Student: The target is a UspA domain-containing protein from Desulfobacterales: MKQISKIMVALGFTDYAQGTFDYAVTLAESLDAELFIASIINSKDVDAVGAISSLGYEVDGEHYIRGIKEERKKLLQGILDQSPCTRCNIPVVFRTGHPIEELLKLTIEENADLIIMGVKGRTDLKNILMGSVAEKMFRKSPVPILSYRDKESSRRLQKRIAS

The starting binder is: DDDDDDDDDDDRRRRRRRGGGSGTREWFRRTLRRIQKMLPQLRQMIRDNRNSKNPSEADREKINRLLRKIVKLIRRFRDEYERLQ

A model of the two together, with the target as the first chain:
């Protein structure tokens, strides 16, 4: 069995981000593995900004990307401040592109052995068991994927099973 | 916030809409109208920020939040249009 030495945690910076990250830190420490954070800015959002710009409004994709990065860095600092990991600087990698393609590229480029992600993204419906990005990653990933479920999602699924 | 109904309305609800084409056309029209109302607000906020002697981070944050809302609406419009093609 291949040793898990490097873990990528994919964060969408939703309500699940703190729990997903904390779980990733706990696992990385237990396995003595490296950990890095991946944050993907969807290129379709950037394309939408291009449409706004083409109508004569004074915005552009570079400004949009910078604003998203700044917001996510602030959210990440809050996550790190509350994290059980006290020892190290955990690298953050930002990419702009198709979420699945960019995560898969990073997996290969960084030699990640495990991917940790939440089951749902920011725009997923509350009744969906698994978001579209998570589902596709499970089908396409060349390495194992661990999907984090928070306590509320777990309780909802337990109720459905017991009924 | 104003995107809760859209998050709960997926392909399943669209399949159950009475009058199919009429309801879909109304959704497109309503979404476009929302975008059209928000774009002049964005333009004015950007111009006010540029003309300010003391531009604040709070004002830039408001601009960025409005832009993200508009982007989300445009994405939903485009995704639904492509689904129907």
């Amino acid at each position: 069995m291949k040793q898990i030495s490097k873990i990528m945690v994919a964060l969408g910076f939703t309500d699940y981000a703190q729990g997903t990250f904390d779980y990733a830190v706990t696992l990385a420490e237990s396995l003595d593995a490296e950990l890095f954070i991946a944050s993907i800015i969807n290129s379709k959002d950037v394309d939408a900004v291009g449409a706004i710009s083409s109508l004569g409004y004074e915005v552009d994709g570079e400004h949009y990307i910078r604003g998203i990065k700044e917001e996510r860095k602030k959210l990440l600092q809050g996550i790190l401040d509350q994290s059980p990991c006290t020892r190290c600087n955990i690298p953050v990698v930002f990419r702009t592109g198709h979420p699945i393609e960019e995560l898969l590229k990073l997996t290969i480029e960084e030699n990640a052995d495990l991917i940790i992600m939440g089951v749902k993204g920011r725009t997923d419906l509350k009744n969906i068991l698994m978001g579209s990005v998570a589902e596709k990653m499970f089908r396409k990933s060349p390495v194992p994927i661990l999907s984090y479920r928070d306590k509320e999602s777990s309780r909802r699924l337990q109720k459905r099973i017991a009924s | 916030d104003d995107d809760d109904d859209d998050d709960d309305d997926d392909d399943r609800r669209r399949r159950r809409r009475r009058g199919g084409g009429s309801g879909t056309r109304e959704w497109f029209r309503r979404t476009l109208r929302r975008i059209q109302k928000m774009l002049p607000q964005l333009r004015q906020m950007i111009r006010d920020n540029r003309n300010s002697k003391n531009p604040s981070e709070a004002d830039r944050e408001k601009i960025n939040r409005l832009l993200r809302k508009i982007v989300k609406l445009i994405r939903r419009f485009r995704d639904e249009y492509e689904r129907l093609q």

Tutor: All structures and binding effects here, however plausible, are computed rather than measured.

Student: What does R50I do to the binder?

Tutor: It is predicted to bind far worse, so the starting sequence remains the working design. R50, in helix 2, lies against target E58 and forms a salt bridge with it. Isoleucine cannot pair with that charge, which probably explains why the model finds no convincing complex.

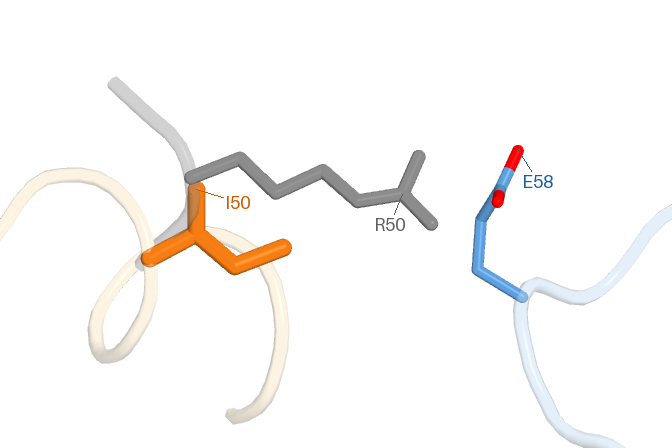
R50I beside target E58, with the old side chain gray, the new one orange and target residues blue. Throughout, dashed lines are the polar contacts of just the one model drawn; the text goes by what most predictions agree on, which may be fewer bonds.

Student: And E61D, in helix 3?

Tutor: This mutant comes out ahead in the prediction and becomes the working design. The shorter acid keeps the salt bridge to target K74, while the binder shifts and its V71 leaves target A48. These contacts don't explain the gain.

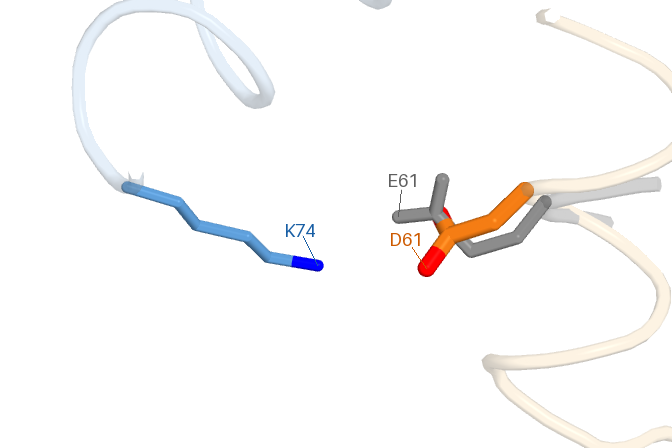
E61D with target K74.

Student: What about D8E, D10E, Q36F and R68H together?

Tutor: Predicted binding is improved, and all four carry forward. Binder R68 touches target I68 and pairs with target E71. Histidine gives up that salt bridge but nestles against target Y64 and I68, hydrogen-bonding to the tyrosine. The binder shifts again, returning V71 to target A48. The other three positions make no lasting contact, so histidine is a plausible cause, though it isn't tested alone.

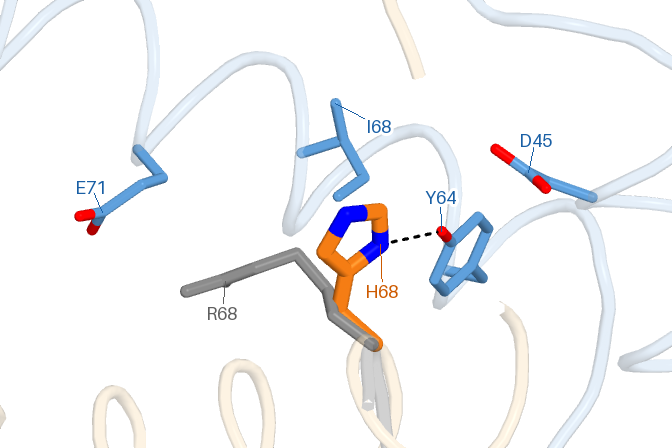
R68H with target D45, Y64, I68 and E71.

Student: How do D2E, D5E, R43A and R75K fare?

Tutor: They fall far behind in the prediction and are dropped. No reliable pose emerges. In the working design, D2 and D5 contribute little contact, whereas R43 rests on target Y57, and R75 lies against target K44 and D45, forming a salt bridge with the latter. The arginines are the likelier losses: alanine has little reach, and lysine keeps the charge without arginine's broad hydrogen-bonding tip.

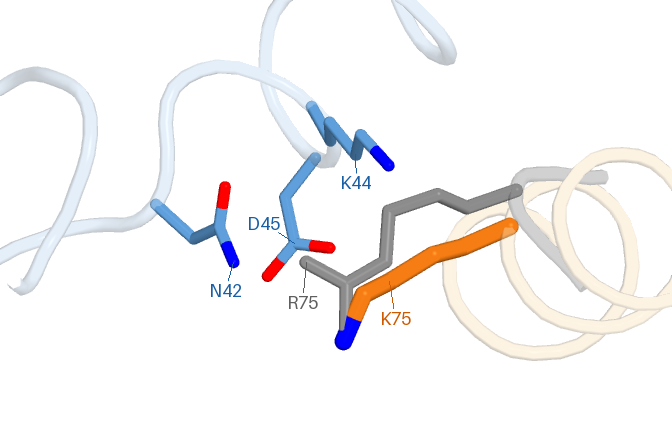
R75K with target N42, K44 and D45.

Student: Suppose we take D9E with I74V?

Tutor: The pair is more likely to bind, by the model, and joins the working design. Binder position 9 stays out of steady contact, and the smaller valine still sits against target A48 and I52. Elsewhere, binder D3 meets target T14, D7 pairs with target R122, and F36 reaches target L55, while L39 and V71 lose target I52 and A48, respectively. Valine may let the helices settle differently, but the credit can't be divided.

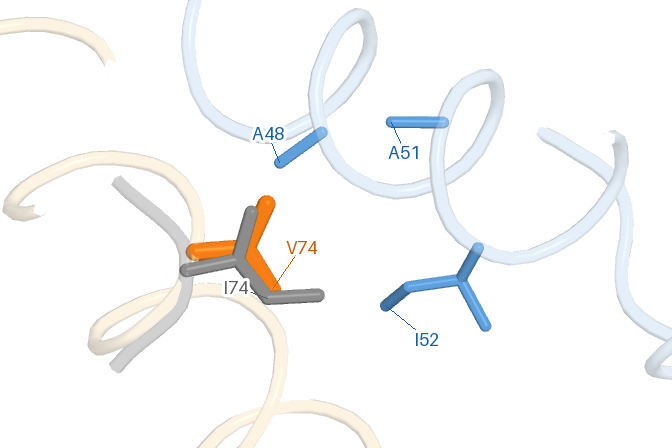
I74V with target A48, A51 and I52.

Student: What happens with R75D alone?

Tutor: Predicted binding is sharply reduced, so arginine stays. Aspartate still touches target K44, but puts a negative charge beside target D45, probably turning attraction into repulsion. Binder D7 also loses its salt bridge, and R78 its hydrogen bond to the backbone of target D47.

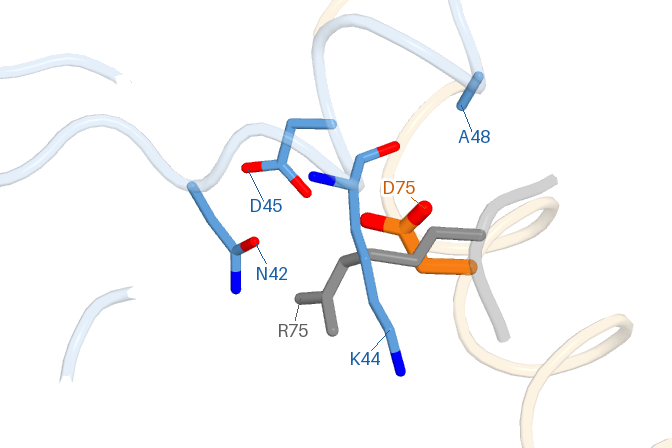
R75D with target N42, K44, D45 and A48.

Student: And D1E with F36H?

Tutor: That mutant is predicted to bind worse and is set aside. At the binder's tip, D1 only grazes the target, whereas glutamate reaches target I40, N42 and P99 and hydrogen-bonds to N42. However, the more polar histidine loses phenylalanine's contact with target L55, and the bridge from binder D7 to target R122 disappears. Those losses may outweigh the additions.

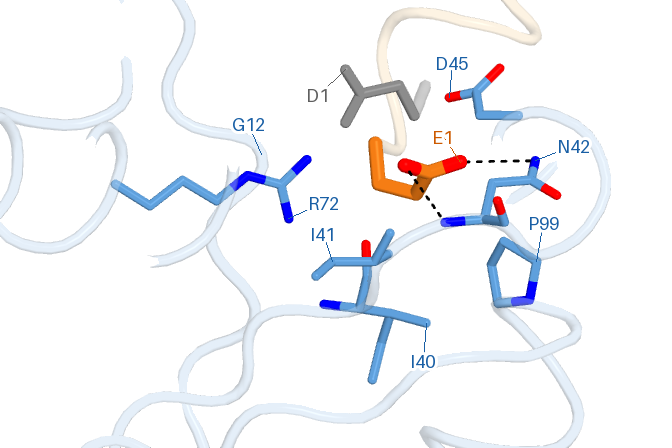
D1E with target G12, I40, I41, N42, D45, R72 and P99.

Student: Where do R50L and L67D leave us?

Tutor: Far behind in the prediction, with no dependable pose, so neither is kept. Leucine at binder position 50 cannot form the salt bridge to target E58. Meanwhile L67, in helix 3, normally lies against target V59 and Y64, a greasy surface ill suited to aspartate. Either substitution could be enough.

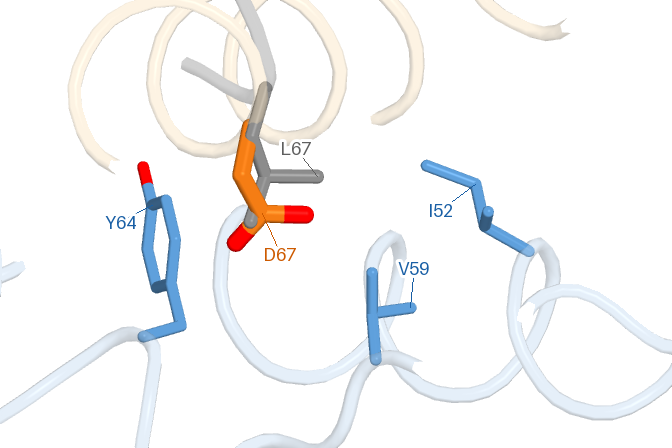
L67D, laid onto the earlier design's pose, with target I52, V59 and Y64.

Student: What of D3H, D6N, R13S and R78Y?

Tutor: Predicted binding is about unchanged, and the working design stands. The binder shifts, losing D3's contacts with target T14 and K120, D6's with target R122 and S132, and D7's salt bridge. Position 13 has no steady partner either way. Tyrosine at 78 merely brushes target A51, where arginine bonds to the backbone of target D47. These contacts therefore appear dispensable, at least in this combination.

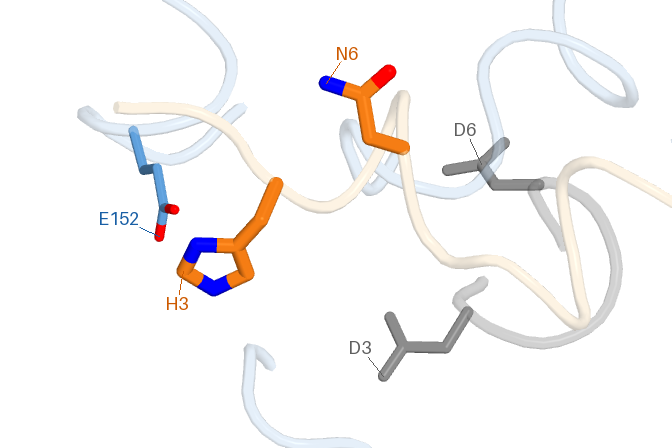
D6N and D3H with target E152, the old binder laid onto the new pose.

Student: How about D6Q, L42M, R43K and R75M?

Tutor: By the model, this mutant is much less likely to bind, and it is discarded. Binder M42 meets target V59 more fully than leucine does, and K43 still rests on target Y57, but Q6 loses aspartate's contacts. M75 keeps touching target K44 and D45 without a salt bridge, suggesting that bulk alone is insufficient there. The binder also moves, gaining helix 1 contacts but breaking the bridges to target R122 and K74, so the cause is uncertain.

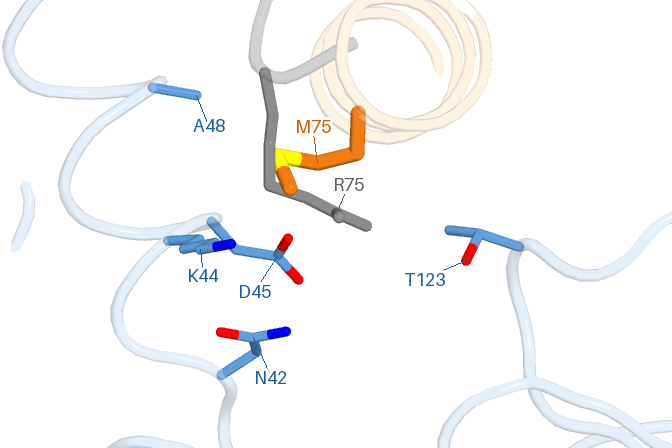
R75M with target N42, K44, D45, A48 and T123.

Student: What do D7I and R60K do?

Tutor: They reduce predicted binding and aren't retained. Isoleucine only skims target R122, where binder D7 forms a salt bridge, and neighboring D6 loses that arginine too. Lysine at binder position 60 fails to maintain arginine's bridge to target E70. Losing both charge pairs may be the cost, although an earlier mutant tolerates losing D7's.

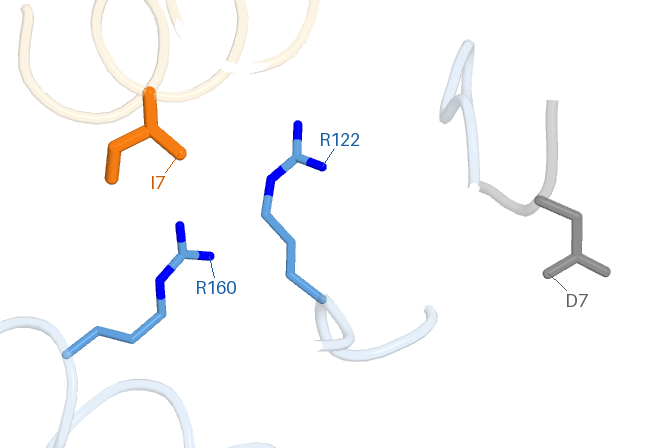
D7I with target R122 and R160, the old binder laid onto the new pose.

Student: And D7E, R13E, R43M and V74L?

Tutor: The mutant is predicted to bind much worse, so it is dropped. Without a trustworthy pose, only the old contacts guide us. Binder R13 has no steady partner, but D7 pairs with target R122, R43 lies on target Y57, and V74 fits against target A48 and I52. Leucine's different branching might fit poorly, or losing R43 might matter more.

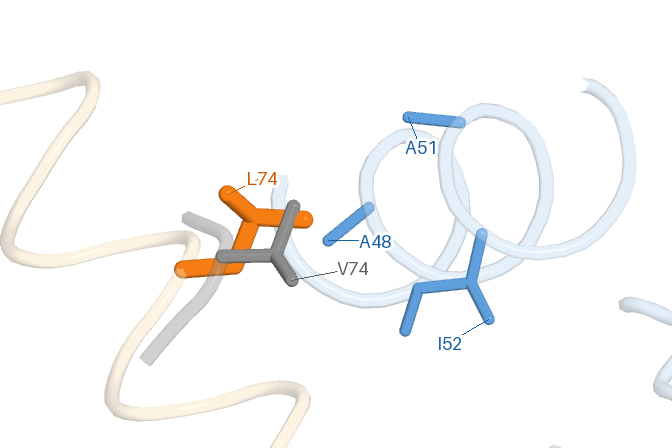
V74L with target A48, A51 and I52.

Student: What follows from E10Q with R75Y?

Tutor: Predicted binding is greatly reduced, no clear pose forms, and both are left behind. Binder E10 has only a glancing contact with target R122. Suspicion falls on position 75, where tyrosine cannot supply arginine's positive charge to target D45.

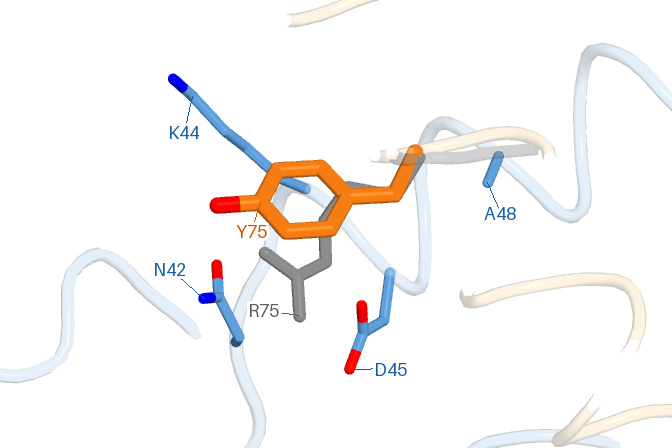
R75Y with target N42, K44, D45 and A48.

Student: What about L39E and V74I?

Tutor: They come out far behind in the prediction, with no settled pose, and aren't adopted. Binder V74 touches target A48 and I52, but so does isoleucine in earlier working designs. That points toward L39E, which puts a charge where leucine lies against the ring of target Y57.

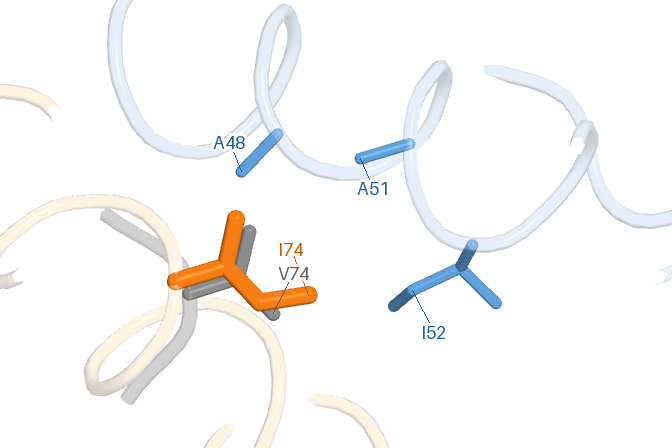
V74I with target A48, A51 and I52.

Student: And E57G with R75K?

Tutor: The model finds this mutant far less likely to bind, so the working design holds. Again there is no credible pose. Glycine removes binder E57's salt bridge to target K74 and may loosen helix 3. Lysine could in principle pair with target D45, yet both mutants carrying it fare badly, each alongside other substitutions.

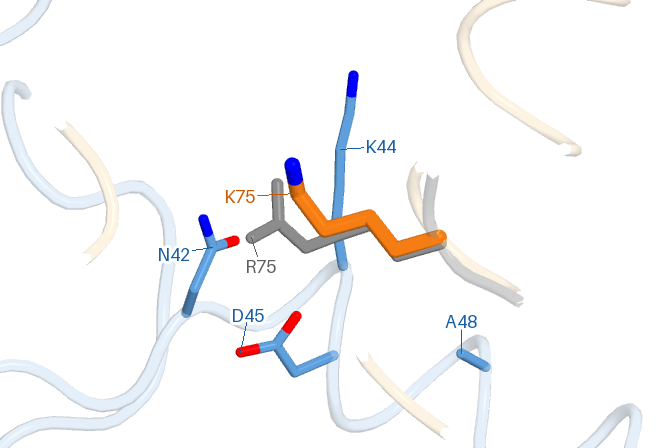
R75K with target N42, K44 and D45.

Student: How does D3T with L42W do?

Tutor: It is predicted to bind better and becomes the working design. Binder L42 scarcely reaches target V59, while tryptophan's broad ring covers both V59 and Y57. Threonine gives up D3's salt bridge to target K120 and only brushes target T14 and Y16, and binder H68 loses its hydrogen bond to target Y64. Added hydrophobic contact is the likeliest explanation, though the substitutions aren't separated.

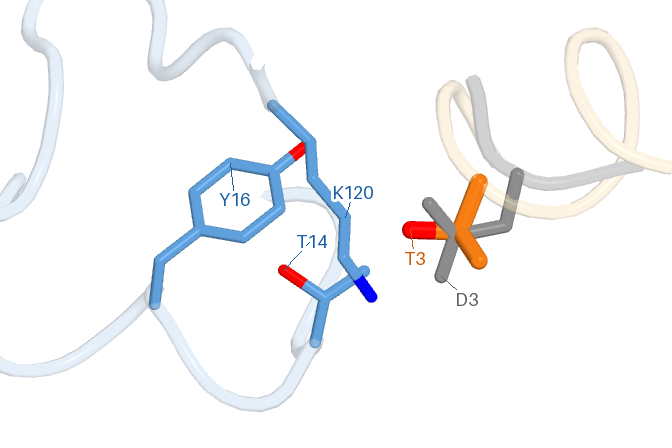
D3T with target T14, Y16 and K120.

Student: Which design is best overall?

Tutor: This one, predicted to bind far better than the start, with a confidently modelled interface. It carries D3T, D8E, D9E, D10E, Q36F, L42W, E61D, R68H and I74V: DDTDDDDEEEDRRRRRRRGGGSGTREWFRRTLRRIFKMLPQWRQMIRDNRNSKNPSEADRDKINRLLHKIVKLVRRFRDEYERLQ

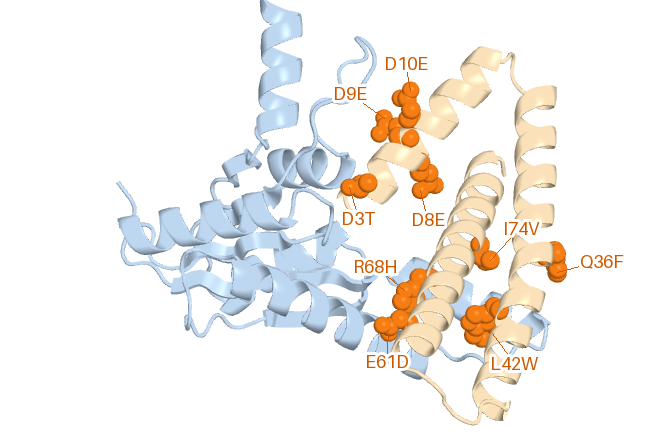
The whole final complex, with the target pale blue, the binder pale orange and side chains that differ from the start as orange spheres.

Student: So what does this target want from a binder?

Tutor: The predictions favor a hydrophobic center flanked by matched charges. In helix 2, binder F36 covers target L55, while L39, W42 and R43 gather around target Y57. In helix 3, L67 meets target V59, H68 and V71 meet target Y64, and I70 and a compact V74 meet target I52.

Around that center, the clearest preferences are arginine at binder position 50 for target E58 and at 75 for target D45. Keeping R43, and acids at 57 and 7 for target K74 and R122, also looks favorable, on less direct evidence. Helix 1 otherwise seems tolerant. The predictions argue against removing those arginines, placing an acid opposite target D45, or putting charges at binder positions 39 and 67.